Student: The target is a BIG2 domain-containing protein from Corynebacterium: MKRFGALLLTTLTLTLPTACTNESEVDFEAPVYVTVDSLDGAKVTITKHQPLVVPVGENLDADAWTEGSVDNETVAAFEPGPSFHAVGVGTTSAQLTNPDTGEVYTFTLVAK

The starting minibinder is: SNLSELIRELIKAIIKYIMYVIDAILKEEKYGPNKMADEFYEEQIEKQRKKIIELLKKIREELQ

Here is the predicted structure of the unmutated complex.
């Protein structure tokens, strides 16, 4: 919020309806968000430009979520936050450990 | 025309810039801050800002 200024948003309001009618010409890739509640057994597809972000909830300490792994490190990597990103094209099993319960969530990560 | 293409690319870059700004605000409000997400949005916003500046320079040169 602090570095993006509201002034640009106001100016663009007048042009957004026209831009929305042409949105099929604008490609847009954003981080893929999968909550902890939805992660176990999921199949998540990301590109090299899209991190996977796993929000842990407002009442939990995201900094404590430091135990994540992938089976094939040439395909993807874990970062605390917790999050994952693509390293190369492929599919790998991935894991994230809940520091509060010890539960391990296992999911499939497809990097395109 | 070259000018028409430059204007089209400028509009696309402005739209992308704004979409990333809005998406970053909405995601942080919904899910809280995340370092990798923050780095992603900052990189995309900066990329579009630089593209907008470059396109404006090219348009100015085309109008000379």
């Amino acid at each position: 919020m602090k570095r993006f200024g509201a002034l640009l948003l106001t100016t663009l309001t007048l042009t957004l309806p026209t831009a929305c009618t042409n949105e099929s010409e604008v490609d847009f890739e954003a981080p893929v968000y999968v909550t902890v509640d939805s992660l176990d057994g999921a199949k998540v597809t990301i590109t090299k430009h899209q991190p996977l972000v796993v929000p842990v909830g407002e009442n939990l300490d995201a900094d404590a979520w430091t135990e994540g792994s992938v089976d094939n490190e040439t395909v993807a990597a874990f970062e605390p936050g917790p999050s994952f990103h693509a390293v190369g094209v492929g599919t790998t099993s991935a894991q994230l450990t809940n520091p509060d319960t010890g539960e391990v969530y296992t999911f499939t990560l497809v990097a395109k | 025309s070259n000018l028409s293409e430059l204007i089209r690319e400028l509009i696309k870059a402005i739209i992308k810039y704004i979409m990333y700004v809005i998406d970053a605000i909405l995601k942080e409000e919904k899910y809280g801050p995340n370092k990798m997400a923050d780095e992603f949005y900052e990189e995309q916003i900066e990329k579009q800002r630089k593209k907008i500046i470059e396109l404006l320079k090219k348009i100015r040169e085309e109008l000379q």

Where do they meet?

Tutor: The binder's two helices and connecting loop lie mainly against target loops, including Glu25 to Tyr33 and Pro51 to Pro55. All structures and binding effects here come from computation, not measurement.

Student: Binder Lys16 touches target Val26 and forms a salt bridge with Asp27; binder Phe40 meets target Ala30, Pro31, His49 and Pro51. What do p.Lys16Leu and p.Phe40Tyr do?

Tutor: They are predicted to improve binding, and both stay. Leu16 trades the salt bridge for contact with target Phe28, while Tyr40 hydrogen-bonds to the target's Glu29 backbone. Either could explain the gain.

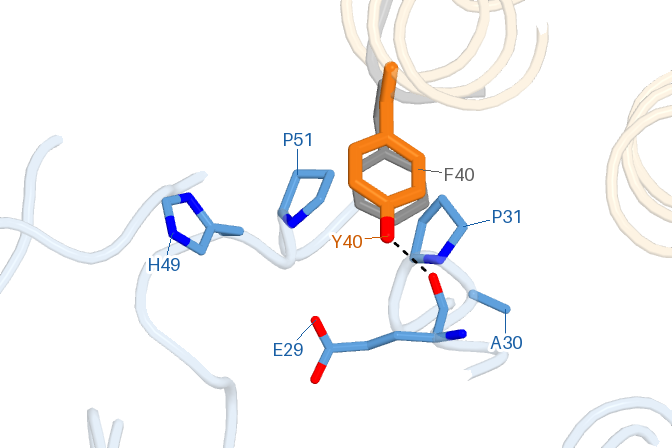
p.Phe40Tyr near Glu29, Pro31 and Pro51, with the old side chain gray, the new orange and target residues blue. Only one of the repeated predictions is pictured each time, with dashes for its possible hydrogen bonds; the text goes by what most predictions agree on, which may be fewer bonds.

Student: In the binder's loop, Asn34 touches target Val53 and hydrogen-bonds to the Gly81 backbone. What about p.Asn34Leu?

Tutor: It ranks worse than the best design so far and is dropped. The binder shifts, and leucine meets target Pro55, but its side chain cannot hydrogen-bond, which may be the cost.

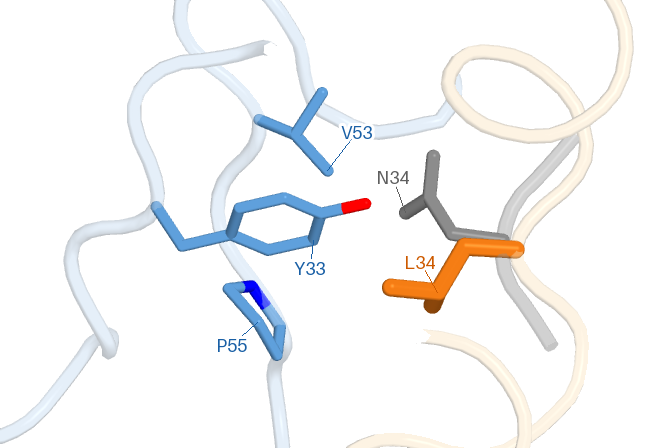
p.Asn34Leu near target Tyr33, Val53 and Pro55.

Student: Binder Lys27 rests on target Tyr33, and binder Tyr41 on target Pro31. How do p.Lys27Arg and p.Tyr41His fare?

Tutor: The mutant ranks far lower. Both keep their partners, though binder Tyr31 loses target Thr35. The contacts hardly explain so large a drop.

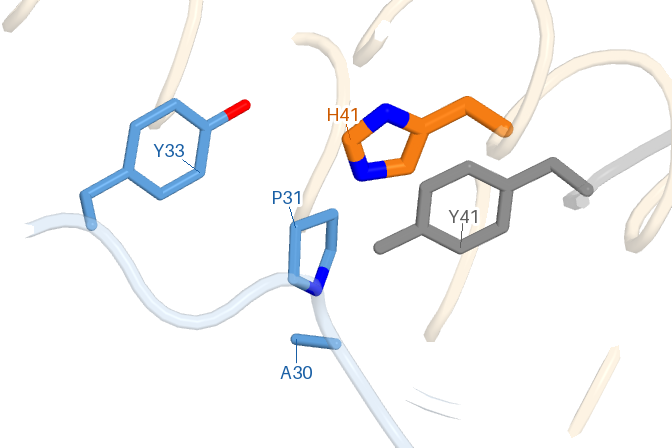
p.Tyr41His beside target Pro31 and Tyr33.

Student: And p.Lys12Phe with p.Asp23Thr? The original residues touch target Glu25 and Phe28, respectively.

Tutor: That is a large predicted loss. The binder cannot be placed reliably, so the cause is unclear.

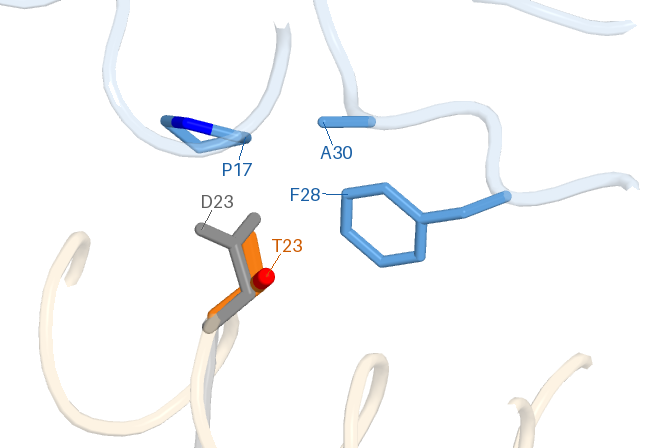
p.Asp23Thr overlaid on the earlier pose, near target Phe28 and Ala30.

Student: Binder Arg8 forms a salt bridge with target Glu25, and binder Asn34 still meets target Val53 and Gly81. What about p.Arg8Gln with p.Asn34Tyr?

Tutor: This ranks higher and becomes the best design so far. Gln8 has no lasting contact, but Tyr34 spreads across target Val53, Pro55, Ala62 and Gly81 and hydrogen-bonds to the Val56 backbone. A ring with a polar tip plausibly suits this largely nonpolar patch, though its contribution isn't isolated here.

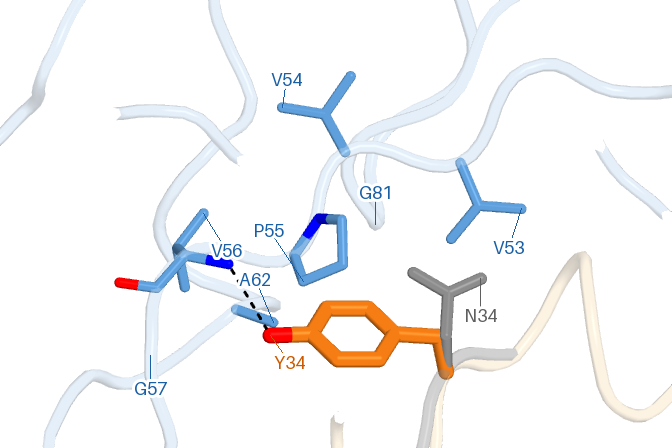
p.Asn34Tyr among target Val53, Pro55, Val56, Ala62 and Gly81.

Student: Binder Gln48 has no consistent target partner. Does p.Gln48Asn matter?

Tutor: It ranks about the same, so glutamine stays. The shorter amide finds no partner either.

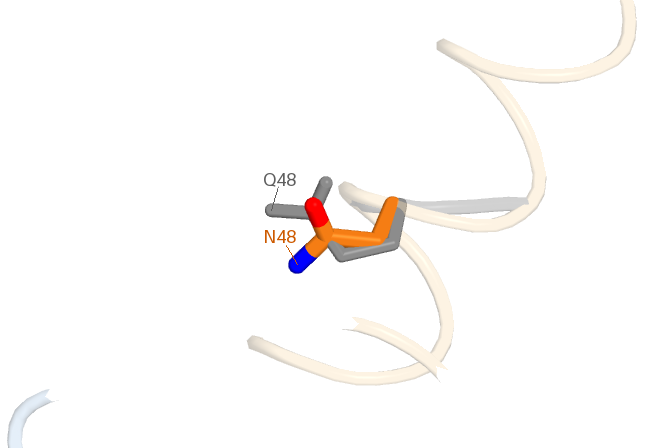
p.Gln48Asn, with no target residue close enough to draw.

Student: Binder Lys12 touches target Glu25 and Val26; binder Tyr20 lies against target Phe28 and hydrogen-bonds to the Asp27 and Glu29 backbone. What follows from p.Lys12Arg and p.Tyr20Arg?

Tutor: They are predicted to impair binding greatly, leaving no dependable pose. Losing tyrosine's packing and hydrogen bonds is one possible reason.

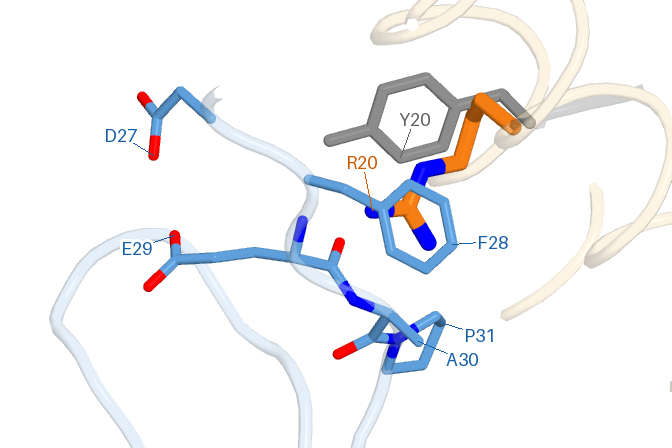
p.Tyr20Arg overlaid on the earlier pose, near target Asp27, Phe28 and Glu29.

Student: Binder Leu16 covers target Val26, Asp27 and Phe28. What does p.Leu16Ala do?

Tutor: It brings a predicted gain and is carried forward. Alanine only grazes those residues, but the binder shifts: its Lys47 and Lys51 form salt bridges with target Asp27, and its Gln48 adds a hydrogen bond there. Less bulk apparently lets the second helix reach that carboxylate.

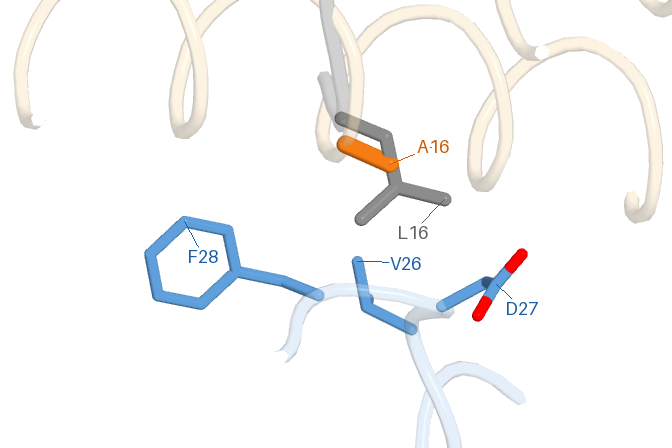
p.Leu16Ala facing target Val26, Asp27 and Phe28.

Student: Binder Tyr34 covers the target's Pro55 patch and bonds to the Val56 backbone. How about p.Tyr34Trp?

Tutor: It ranks lower. Tryptophan keeps much of the packing but loses target Gly81 and the hydrogen bond, suggesting that tyrosine's hydroxyl matters more than ring size.

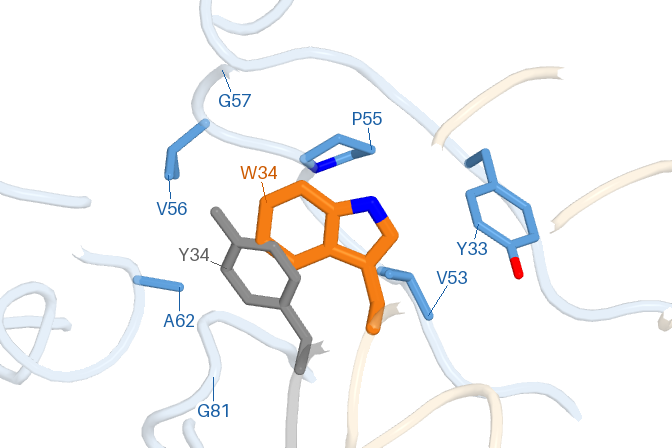
p.Tyr34Trp near target Val53, Pro55, Val56 and Ala62.

Student: Binder Tyr31 contacts target Tyr33, Thr35 and Pro55, while binder Gln48 bonds to target Asp27. What of p.Tyr31Trp with p.Gln48Arg?

Tutor: The pair ranks worse. Trp31 keeps the same partners. Arg48 forms a salt bridge with target Asp27, but binder Lys47 and Lys51 lose theirs, perhaps through competition.

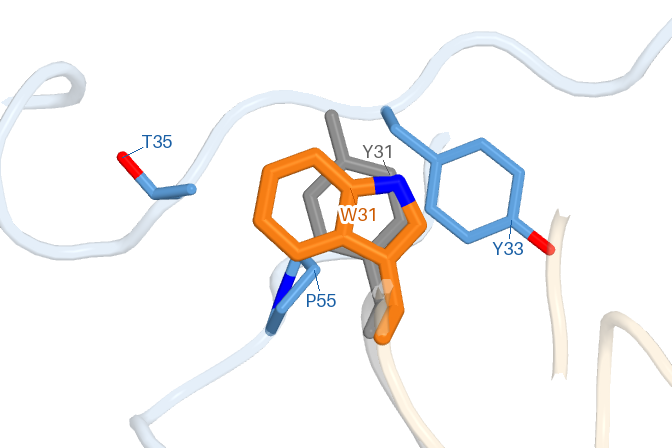
p.Tyr31Trp against target Tyr33, Thr35 and Pro55.

Student: Binder Gln8 brushes target Ala19 and Asn22, and binder Ala16 skims target Val26 to Phe28. What about p.Gln8Met and p.Ala16Tyr?

Tutor: The predicted loss is large. Met8 grazes target Cys20 and Tyr16 presses on target Val26 and Phe28, while binder Ile15, Lys47 and Gln48 lose their partners. The bulky ring may push them away.

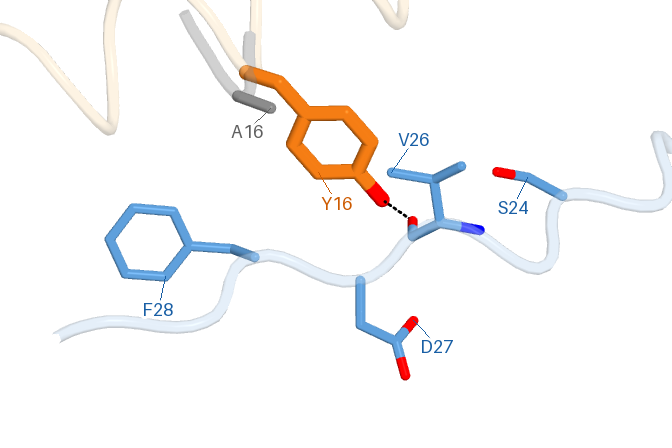
p.Ala16Tyr beside target Val26, Asp27 and Phe28.

Student: How does p.Lys27Arg fare with p.Tyr41Glu, at the contacts with target Tyr33 and Pro31?

Tutor: This mutant ranks far worse. Both contacts persist, but binder Tyr31 loses target Thr35. Glutamate may cover proline less well than a ring does, though Arg27, shared with the histidine mutant, could be responsible.

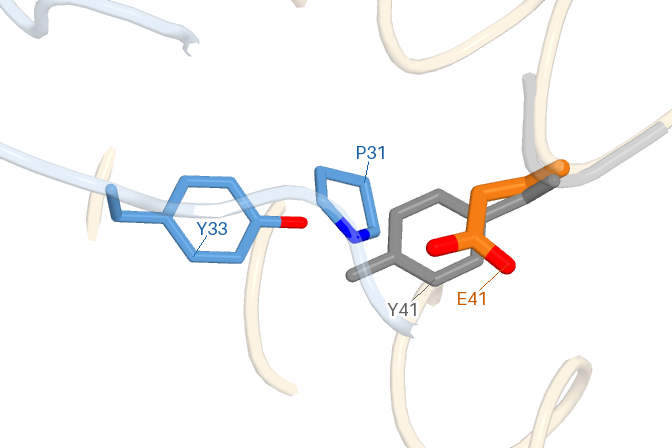
p.Tyr41Glu near target Pro31 and Tyr33.

Student: Binder Tyr31 and Tyr34 both lean on target Pro55. What happens with p.Tyr31Asp and p.Tyr34Ile?

Tutor: They are predicted to impair binding severely, and no trustworthy pose emerges. Removing both rings probably strips away too much packing.

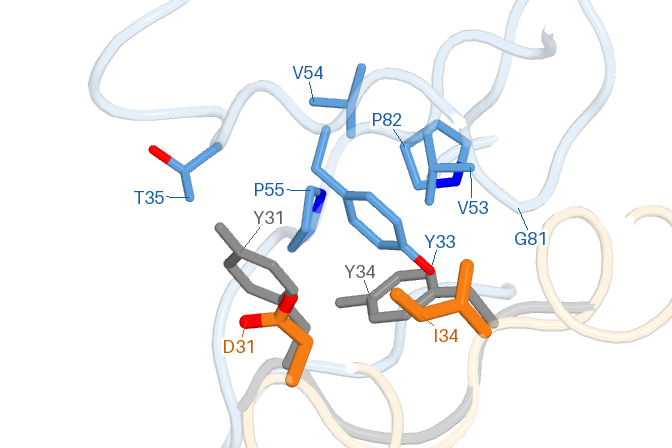
p.Tyr31Asp and p.Tyr34Ile overlaid on the earlier pose, near target Tyr33, Val53 and Pro55.

Student: And p.Tyr34Arg with p.Gln48Ala, replacing the hydrogen-bond partners of target Val56 and Asp27?

Tutor: Together they rank far lower. Arg34 retains only target Pro55, Ala48 grazes target Val26, and the shifted binder loses its salt bridges to Asp27. Both patches seem disrupted, despite new contacts near the target's N-terminus.

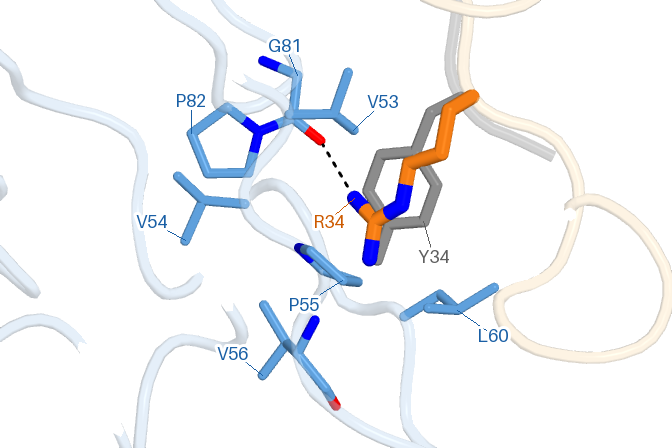
p.Tyr34Arg near target Val53, Pro55 and Val56.

Student: Binder Ile15 sits on target Val26, and binder Asp23 on target Phe28. What about p.Ile15Thr with p.Asp23Phe?

Tutor: A large predicted loss follows, with the binder's placement uncertain. Threonine offers less nonpolar surface and phenylalanine may crowd the site, but neither effect is isolated.

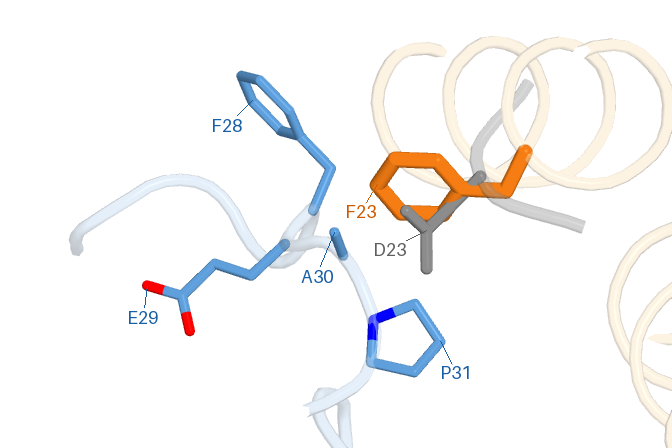
p.Asp23Phe near target Phe28 to Pro31.

Student: Binder Ala16 lightly contacts target Val26 to Phe28, and binder Tyr41 covers target Pro31. How do p.Ala16Gly and p.Tyr41Arg compare?

Tutor: They rank worse. Gly16 stays in light contact and Arg41 adds a hydrogen bond to target Tyr33, but binder Lys51 loses its salt bridge. Glycine might also loosen the helix.

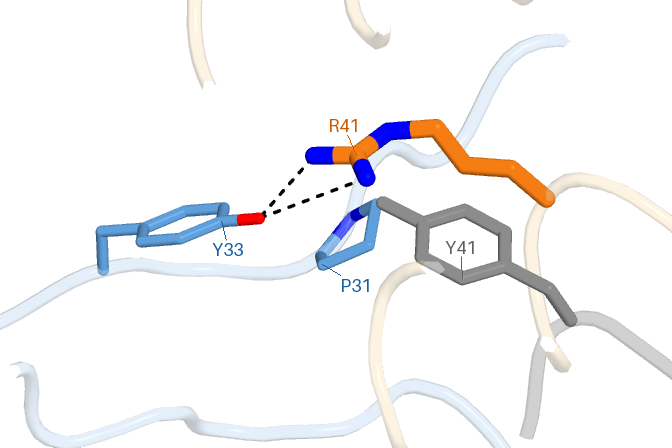
p.Tyr41Arg beside target Pro31 and Tyr33.

Student: Binder Tyr40 touches target Pro31 and Pro51 and bonds to the Glu29 backbone. What does p.Tyr40Arg do?

Tutor: It is predicted to impair binding sharply. Arginine keeps only target Pro51, suggesting that this spot favors a ring spanning both prolines, with a hydroxyl for the backbone.

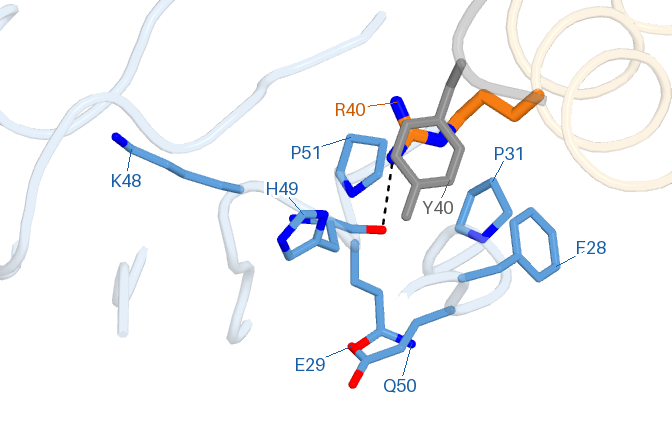
p.Tyr40Arg among target Glu29, Pro31 and Pro51.

Student: And p.Tyr34Met, where tyrosine reaches target Val53, Pro55, Val56, Ala62 and Gly81?

Tutor: That ranks lower. Methionine holds only Val53 and Pro55, so nonpolar packing alone seems unable to replace tyrosine's reach and hydrogen bond.

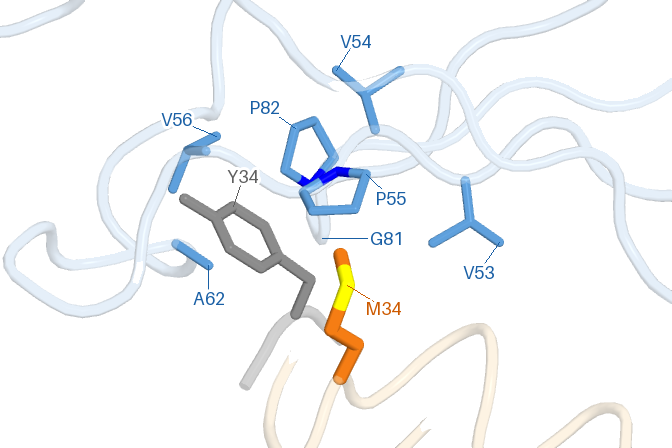
p.Tyr34Met near target Val53, Pro55 and Val56.

Student: Which design is best overall?

Tutor: The one carrying p.Arg8Gln, p.Lys16Ala, p.Asn34Tyr and p.Phe40Tyr, which ranks far better than the start and has a confidently predicted interface: SNLSELIQELIKAIIAYIMYVIDAILKEEKYGPYKMADEYYEEQIEKQRKKIIELLKKIREELQ

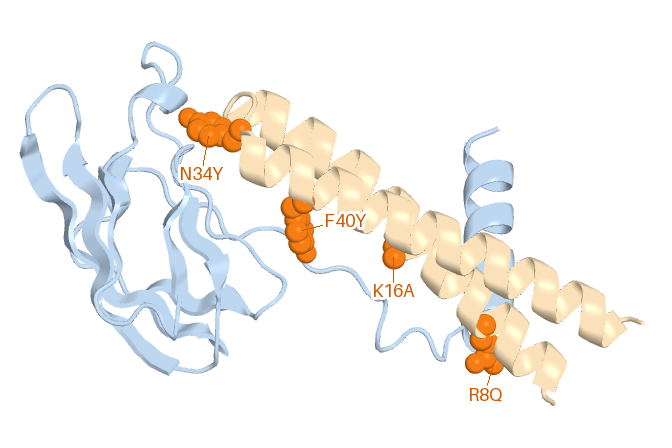
The final complex, with the target pale blue, the binder pale orange and the substituted side chains as orange spheres.

Student: What does this target want from a binder?

Tutor: The predictions favor tyrosines at binder positions 34 and 40, each combining packing against proline with a hydrogen bond to the target's backbone. They favor a small alanine at 16, with Lys47, Gln48 and Lys51 gathered around target Asp27.

Elsewhere, the best design keeps nonpolar Ile15 on target Val26; Met19, Tyr20 and Asp23 around target Phe28; Lys27 and Tyr31 on target Tyr33; Met36 on target Pro51; and Tyr41 on target Pro31. Their individual contributions remain unresolved.

The predictions argue against arginine at 40, side chains at 34 that give up the backbone hydrogen bond, and bulk at 16.